Interviewer: The target is a MarR-family DNA-binding transcriptional regulator: MSRQDTPPGSSAAIGAALYGLATRAARRLPRDMSLTSAATLATLDRAGPRRITDLAAVEGVTQPAMTALVRVMEESGLVERRGDVSDKRVTLVCLTEAGASYVRTRRQAGVHAFERLIGQLTADEVEALVAALPALKHLAELESQDREGRKQGPGSRSAGSR

The starting minibinder is: GAQEEEDRKMEALYAEGQAVFDRINKLAQKLEDEEIKDRSLDLHNALFRAMAQAPNYEKMKEAFEKLKALLKEVEARQ

Backbone model:
Amino acid sequence: MSRQDTPPGSSAAIGAALYGLATRAARRLPRDMSLTSAATLATLDRAGPRRITDLAAVEGVTQPAMTALVRVMEESGLVERRGDVSDKRVTLVCLTEAGASYVRTRRQAGVHAFERLIGQLTADEVEALVAALPALKHLAELESQDREGRKQGPGSRSAGSR
Amino acid sequence: GAQEEEDRKMEALYAEGQAVFDRINKLAQKLEDEEIKDRSLDLHNALFRAMAQAPNYEKMKEAFEKLKALLKEVEARQ
């Protein structure tokens, strides 16, 4: 289909709605760890084993801070360190089964909170949300790419694209 | 070097802060006190933020001392 103009103010309205829902969802999650810890575990679940330097860049924190965070998560049994088979000088942070279970449970808690609210919507409203799912998924992917772009910077991106 | 020693001090303090946080949460669960859980999480987040982007050991110590004070408060209610 042809390109369509966005109605005036609709981007701001959509942004405000998403922001409001995201902040409310975050308050409903278990209070047993920081959002940065949870985000790090989610990155490992989505992307697989990663170096501490990569995790630090994705989360926008220093390497010593990420090292401290990983140590605590390792002591809690949520992650473990392994050598990279292709380069034994490299240490990778990997989820344990307990870590993967934690990520799944946290995701399920967030989904459950929204399901209860969605159950109060009209059938027409639910249908509209279902129709919007491809756009919401695309927006989530764009957000993930933006975070990775920020962590690597222009020079890092050039090196990595080779 | 001096930087490696500072990094080690921050890592140790963060680990100690995590242990205090975990203890507070276990006690708060027994007391069924959600307000204590919220306060401890706020302090734990403050501890991490003091380390995370522009490390500030003095702010880390400040947040850690508040965590320890909260633990003492919760233990007094046992």

Designer: Every structure and outcome here is computed rather than measured.

Interviewer: Binder Phe48 rests against target Thr36, Val61, Ala65 and Leu69. Which direction does binding move with leucine in its place?

Designer: Downward, in the prediction. No reliable bound arrangement emerges. In this sequence, leucine may be too small to replace the ring.

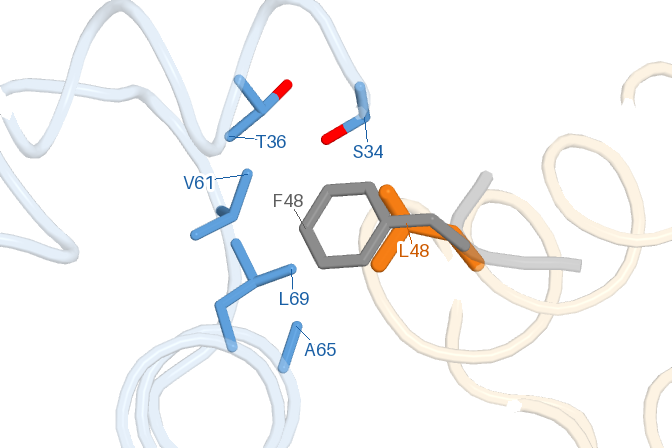
Leucine in place of Phe48 near target Thr36, Val61 and Leu69, with the old side chain gray, the new orange and the target blue. The close-ups each come from a single predicted structure, whose polar contacts are dashed; the text follows the consensus of the predictions, so the two can differ.

Interviewer: Binder Tyr14 touches target Ala68, Leu69 and Val72; Leu41 meets target Arg31; Ala52 meets target Val61 and Thr62. Would tryptophan, lysine and isoleucine in their respective places bind weaker or stronger?

Designer: Far weaker, the prediction says. It settles on no convincing complex, so contacts cannot single out a cause.

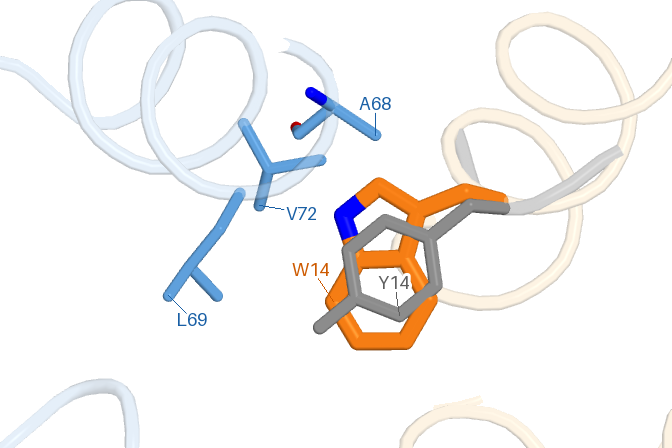
Tryptophan in place of Tyr14, overlaid on the earlier pose beside target Ala68, Leu69 and Val72.

Interviewer: Binder Asn45 grazes target Ser34 and Leu35, and Met51 touches target Ala65 and Ala68. With glycine and tyrosine in their places, plus tryptophan in place of Tyr14, is binding less or more avid?

Designer: Much less avid is the expectation, again without a dependable structure. Tryptophan is a shared suspect, but is not isolated.

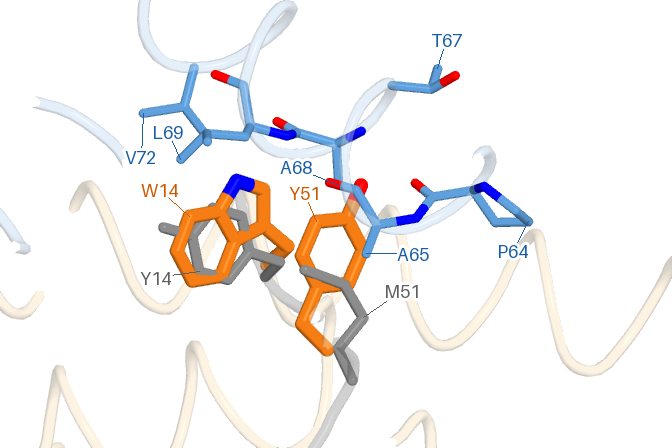
Tryptophan and tyrosine in place of Tyr14 and Met51, overlaid on the earlier pose near target Ala65 and Ala68.

Interviewer: Imagine methionine in place of Gln18, which touches target Val72; tyrosine in place of Leu41, beside target Arg31; and alanine in place of His44, which lacks a steady partner. How would affinity compare?

Designer: Predicted affinity is much higher, making this mutant the current lead. Met18 keeps target Val72, while Tyr41 spans target Arg31, Ser34 and Leu35. Binder Met10 gains target Pro64, and Asn45 hydrogen-bonds to target Leu35's backbone. The broad ring plausibly helps, though the substitutions share the credit.

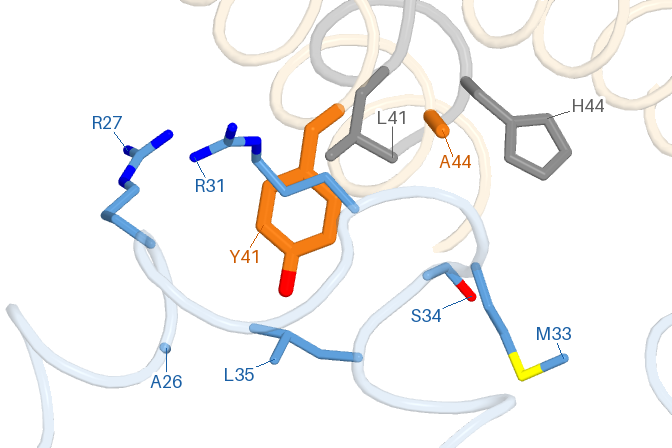
Tyrosine and alanine in place of Leu41 and His44, near target Arg31, Ser34 and Leu35.

Interviewer: Binder Lys37 lies against target Arg31, both positively charged. Does alanine in its place undermine the current lead?

Designer: Yes, predicted binding falls. Alanine hardly reaches the arginine, suggesting that lysine's long chain contributes more than its charge costs.

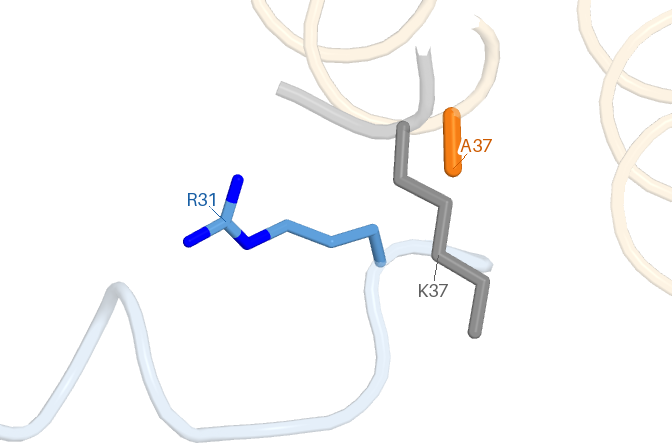
Alanine in place of Lys37, beside target Arg31.

Interviewer: Binder Glu11 touches target Ala68 and salt-bridges target Arg71. With valine there, plus methionine and leucine in place of Lys37 and Tyr41, both against target Arg31, is binding going to be worse?

Designer: Yes, far worse as modelled. Val11 loses the salt bridge, Met37 still meets target Arg31, and Leu41 keeps only target Ser34. The contacts recently gained by binder Met10 and Asn45 vanish too, and these losses probably add up.

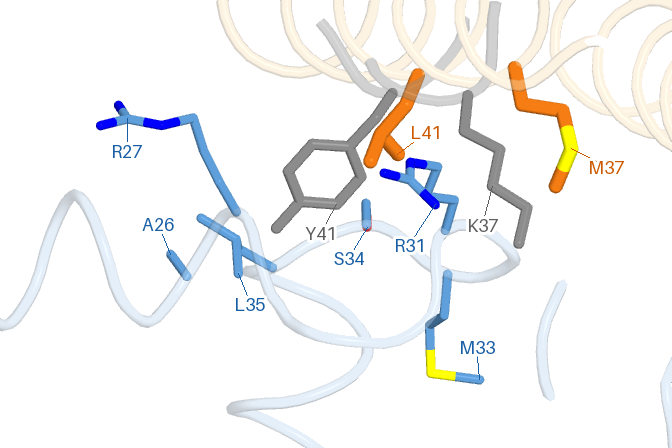
Leucine and methionine in place of Tyr41 and Lys37, near target Arg31 and Ser34.

Interviewer: Binder Leu70, in the third helix, has no steady target contact. Which way does binding move with isoleucine in its place?

Designer: Upward, by prediction, and this becomes the current lead. Isoleucine has no steady partner either, so contacts don't explain the gain.

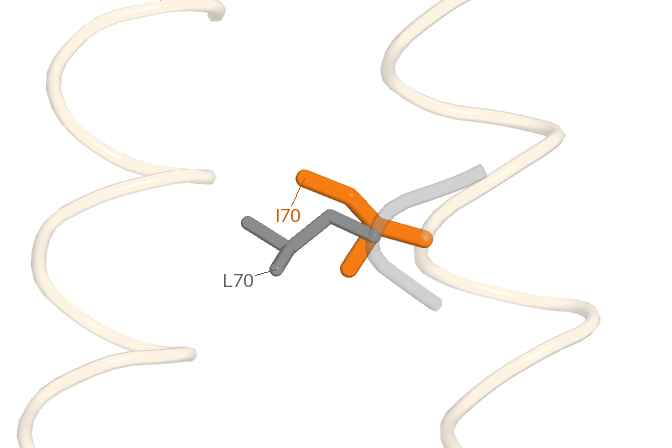
Isoleucine in place of Leu70, with no target residue close enough to draw.

Interviewer: Binder Asp7 touches target Pro64; Phe21, target Asp32 and Met33; Asn45, target Ser34 and Leu35. Would glutamate, tryptophan and glutamate in their places bind weaker or stronger?

Designer: Much weaker is the prediction. Most local contacts survive, but binder Met10 loses target Pro64, Tyr14 loses target Leu69, and Asn25 loses its hydrogen bond to target Arg31. The larger side chains may disturb the overall fit.

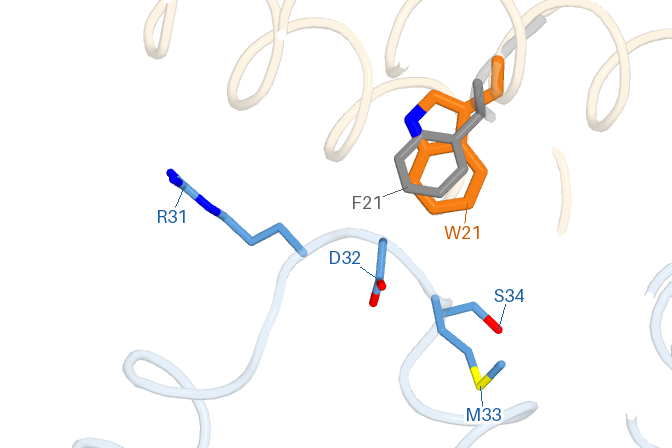
Tryptophan in place of Phe21, near target Asp32 and Met33.

Interviewer: Take isoleucine in place of that same Phe21, glutamate in place of Arg39, which has no steady partner, and leucine in place of Phe48, still against target Thr36, Val61, Ala65 and Leu69. Less or more avid?

Designer: More avid, as computed, so all three enter the current lead. The binder shifts: Ile21 meets target Ser34, which Leu48 only brushes. Binder Glu11 trades target Ala68 for Pro64 and Thr67, and Tyr14 trades target Val72 for Ala65. Leucine at 48 hurt earlier, so its effect apparently depends on the surrounding sequence.

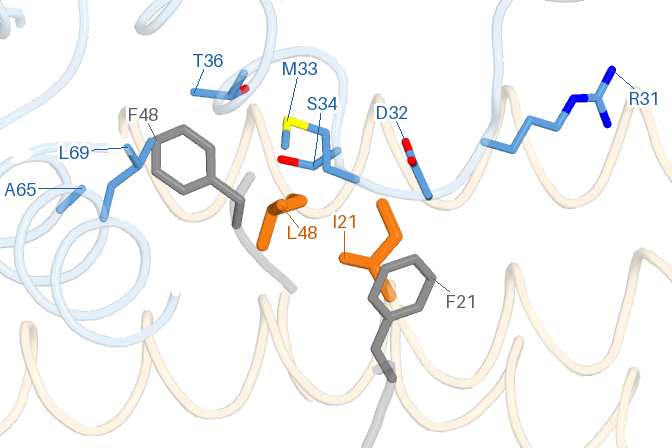
Leucine and isoleucine in place of Phe48 and Phe21, near target Asp32, Ser34 and Thr36.

Interviewer: Binder Ala15 skims target Ala68 and Val72, Asp42 salt-bridges target Arg27, and Arg49 hydrogen-bonds to target Glu59's backbone. Imagine leucine, glutamine and leucine in their places. How would affinity compare?

Designer: Computed affinity is lower. Leu15 gains packing against target Ala68 and Arg71, but both polar links disappear, which probably outweighs it.

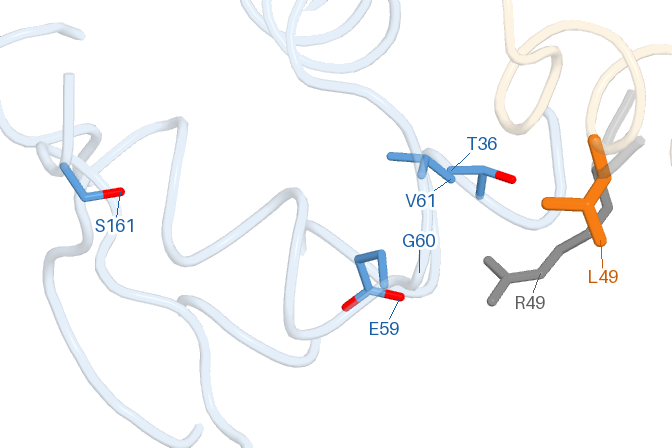
Leucine in place of Arg49, near target Thr36, Glu59 and Val61.

Interviewer: Binder Met18 touches target Leu69 and Val72, Asp42 pairs with target Arg27, and Leu48 brushes target Ser34. Do phenylalanine, tyrosine and threonine in their places undermine the current lead?

Designer: Yes, severely, in the prediction. Phe18 keeps only target Val72, and Thr48 has no steady partner. Tyr42 lies against target Arg27 and Leu35 but cannot supply the negative charge, a plausible part of the cost.

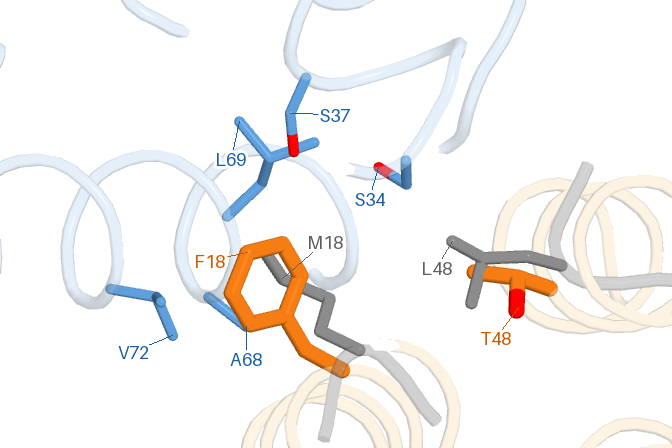
Phenylalanine and threonine in place of Met18 and Leu48, near target Ser34, Leu69 and Val72.

Interviewer: Binder Asn45, Arg49 and Ala52 hydrogen-bond to the target backbone at Leu35, Glu59 and Thr62. With tyrosine, lysine and isoleucine in their places, will binding be worse?

Designer: Yes, it is predicted to be far worse, with no trustworthy placement. Added bulk may block the close approach those bonds require.

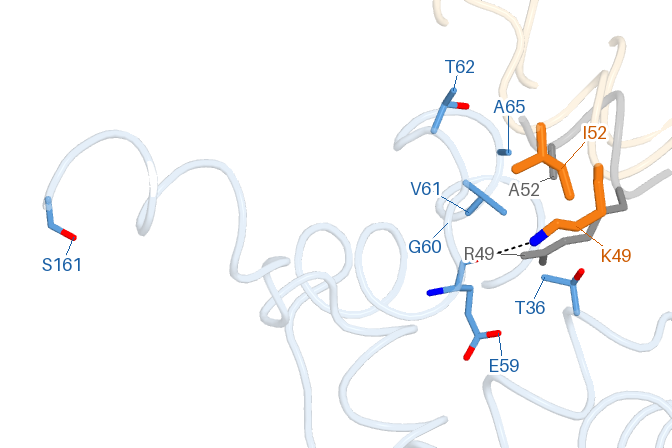
Isoleucine and lysine in place of Ala52 and Arg49, near target Glu59, Val61 and Thr62.

Interviewer: Binder Met18 covers target Leu69 and Val72, Lys37's backbone bonds to target Arg31, and Leu48 grazes target Ser34. Where does binding move with tryptophan, glutamine and histidine in their places?

Designer: Downward, as modelled. Trp18 and His48 merely skim target Ser34, and Gln37 hardly reaches target Arg31. Losing methionine's hydrophobic contacts probably contributes.

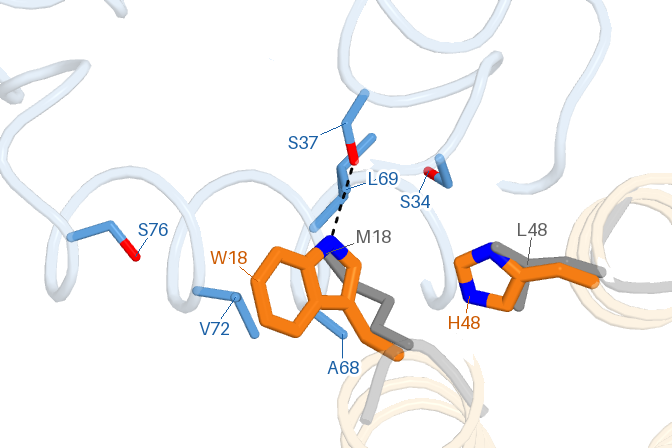
Tryptophan and histidine in place of Met18 and Leu48, near target Ser34, Leu69 and Val72.

Interviewer: Binder Ala52 nestles against target Val61 and bonds backbone to backbone with target Thr62. Would arginine in its place bind weaker or stronger?

Designer: Far weaker, by prediction, and no credible complex forms. Such closely paired backbones likely leave little room for a long, charged side chain.

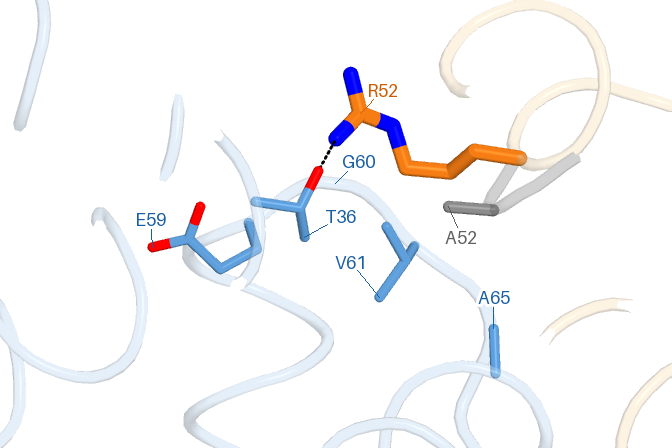
Arginine in place of Ala52, near target Gly60 and Val61.

Interviewer: Consider leucine and tyrosine in place of Ile21 and Leu48, both beside target Ser34, and asparagine in place of Arg49, which bonds to target Glu59. Less or more avid?

Designer: Much less avid, as computed. Leu21 and Tyr48 both contact target Ser34, but the shorter Asn49 loses its bond. Hydrogen bonds from binder Lys37, Asn45 and Gln53 also go, suggesting that packing cannot replace this network.

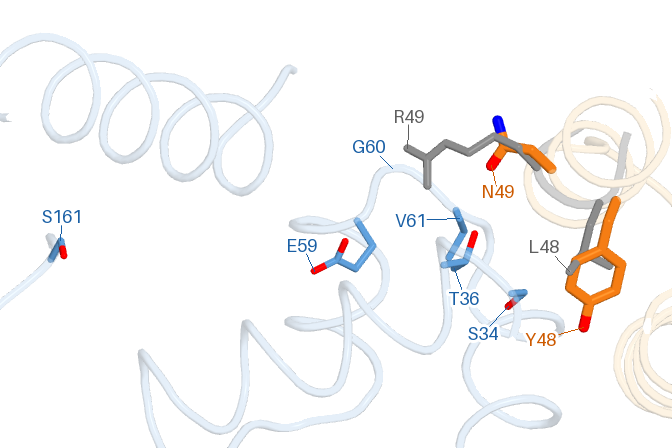
Asparagine and tyrosine in place of Arg49 and Leu48, near target Ser34, Thr36 and Glu59.

Interviewer: Binder Asp7 touches target Pro64, Tyr41 covers target Arg31 and Leu35, and Gln53 bonds to target Gly60's backbone. Imagine phenylalanine, valine and serine in their places. How does affinity compare?

Designer: Expected affinity is far lower. The binder shifts, and although Phe7 adds target Gln63, Val41 loses target Leu35 and Ser53 loses the hydrogen bond. Both may simply be too short.

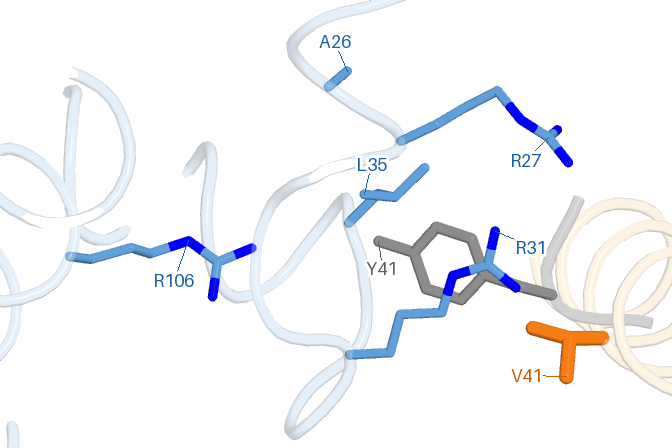
Valine in place of Tyr41, near target Arg31 and Leu35.

Interviewer: Binder Asp38 salt-bridges target Arg27 and Arg31, Leu48 skims target Ser34, and Arg49 bonds to target Glu59. Do glycine, phenylalanine and isoleucine in their places undermine the current lead?

Designer: Yes, modelled binding weakens. Phe48 settles against target Ser34, but both salt bridges and the hydrogen bond are gone, the likely cost. Glycine may also loosen the helix.

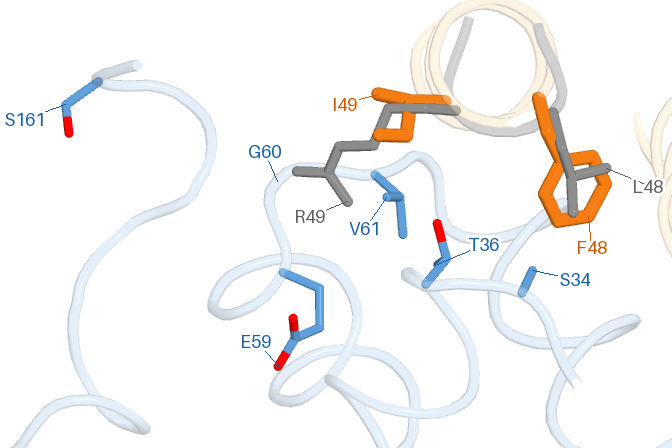
Isoleucine and phenylalanine in place of Arg49 and Leu48, near target Ser34, Thr36 and Glu59.

Interviewer: Binder Asp22 grazes target Asp32 and Met33, while Asn45 and Gln53 bond to target Leu35 and Gly60. With tyrosine, tyrosine and phenylalanine in their places, is binding going to be worse?

Designer: Yes, far worse in the prediction, which finds no reliable docking. Bulky rings may be poor substitutes for amides that reach the target backbone.

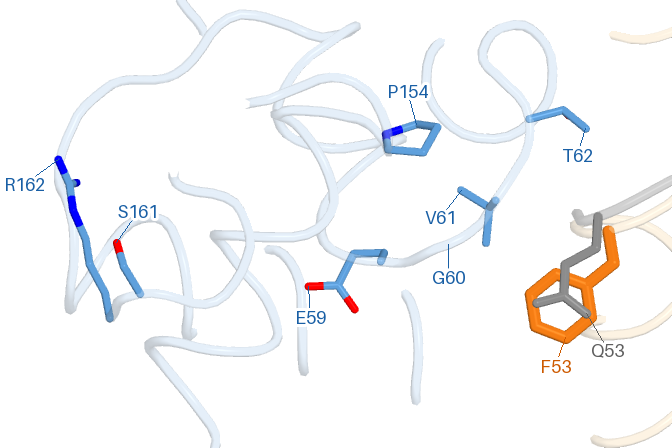
Phenylalanine in place of Gln53, near target Gly60 and Thr62.

Interviewer: Binder Tyr41 lies across target Arg31 and Leu35. Which direction does binding move with aspartate in its place?

Designer: Predicted binding moves downward. Asp41 scarcely reaches target Arg31, and binder Lys37 loses its bond to that residue. This position seems to need size and packing more than an opposite charge.

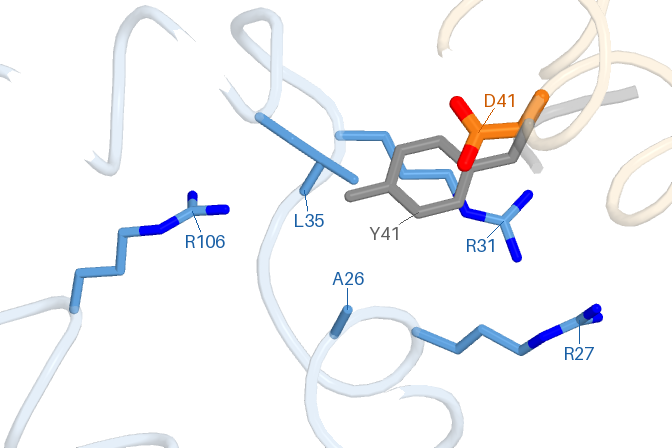
Aspartate in place of Tyr41, near target Arg27, Arg31 and Leu35.

Interviewer: Which design comes out best overall?

Designer: The current lead, predicted to bind far better than the start. It carries the new residues Met18, Ile21, Glu39, Tyr41, Ala44, Leu48 and Ile70: GAQEEEDRKMEALYAEGMAVIDRINKLAQKLEDEEIKDESYDLANALLRAMAQAPNYEKMKEAFEKLKAILKEVEARQ

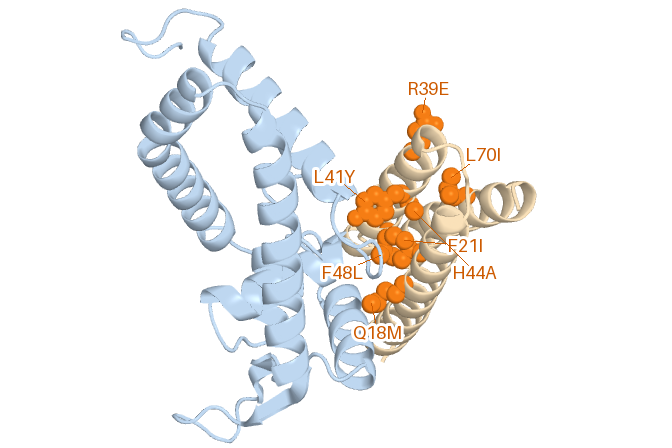
The final complex, with the target pale blue, the binder pale orange and side chains that differ from the start as orange spheres.

Interviewer: What does this target want from a binder?

Designer: On the binder's second helix, the predictions favor acidic residues at 38 and 42 facing target Arg27, with 38 also reaching target Arg31. They favor lysine at 37, a broad tyrosine at 41, and a small alanine at 52 against target Val61 and Thr62. Binder Asn45, Arg49 and Gln53 supply hydrogen bonds to the target backbone.

On the first helix, they favor Tyr14 and flexible Met18 over the target's hydrophobic Ala65, Ala68, Leu69 and Val72, with Asp7 and Met10 against target Pro64 and Glu11 paired with target Arg71.

They disfavor enlarging Ala52, shortening Lys37 or Tyr41, putting bigger rings at 14 or 18, and trading polar links for hydrophobic bulk. The advice on 37, 41 and 52 has support from single substitutions; the rest comes from combined changes and modelled contacts, so it is less certain.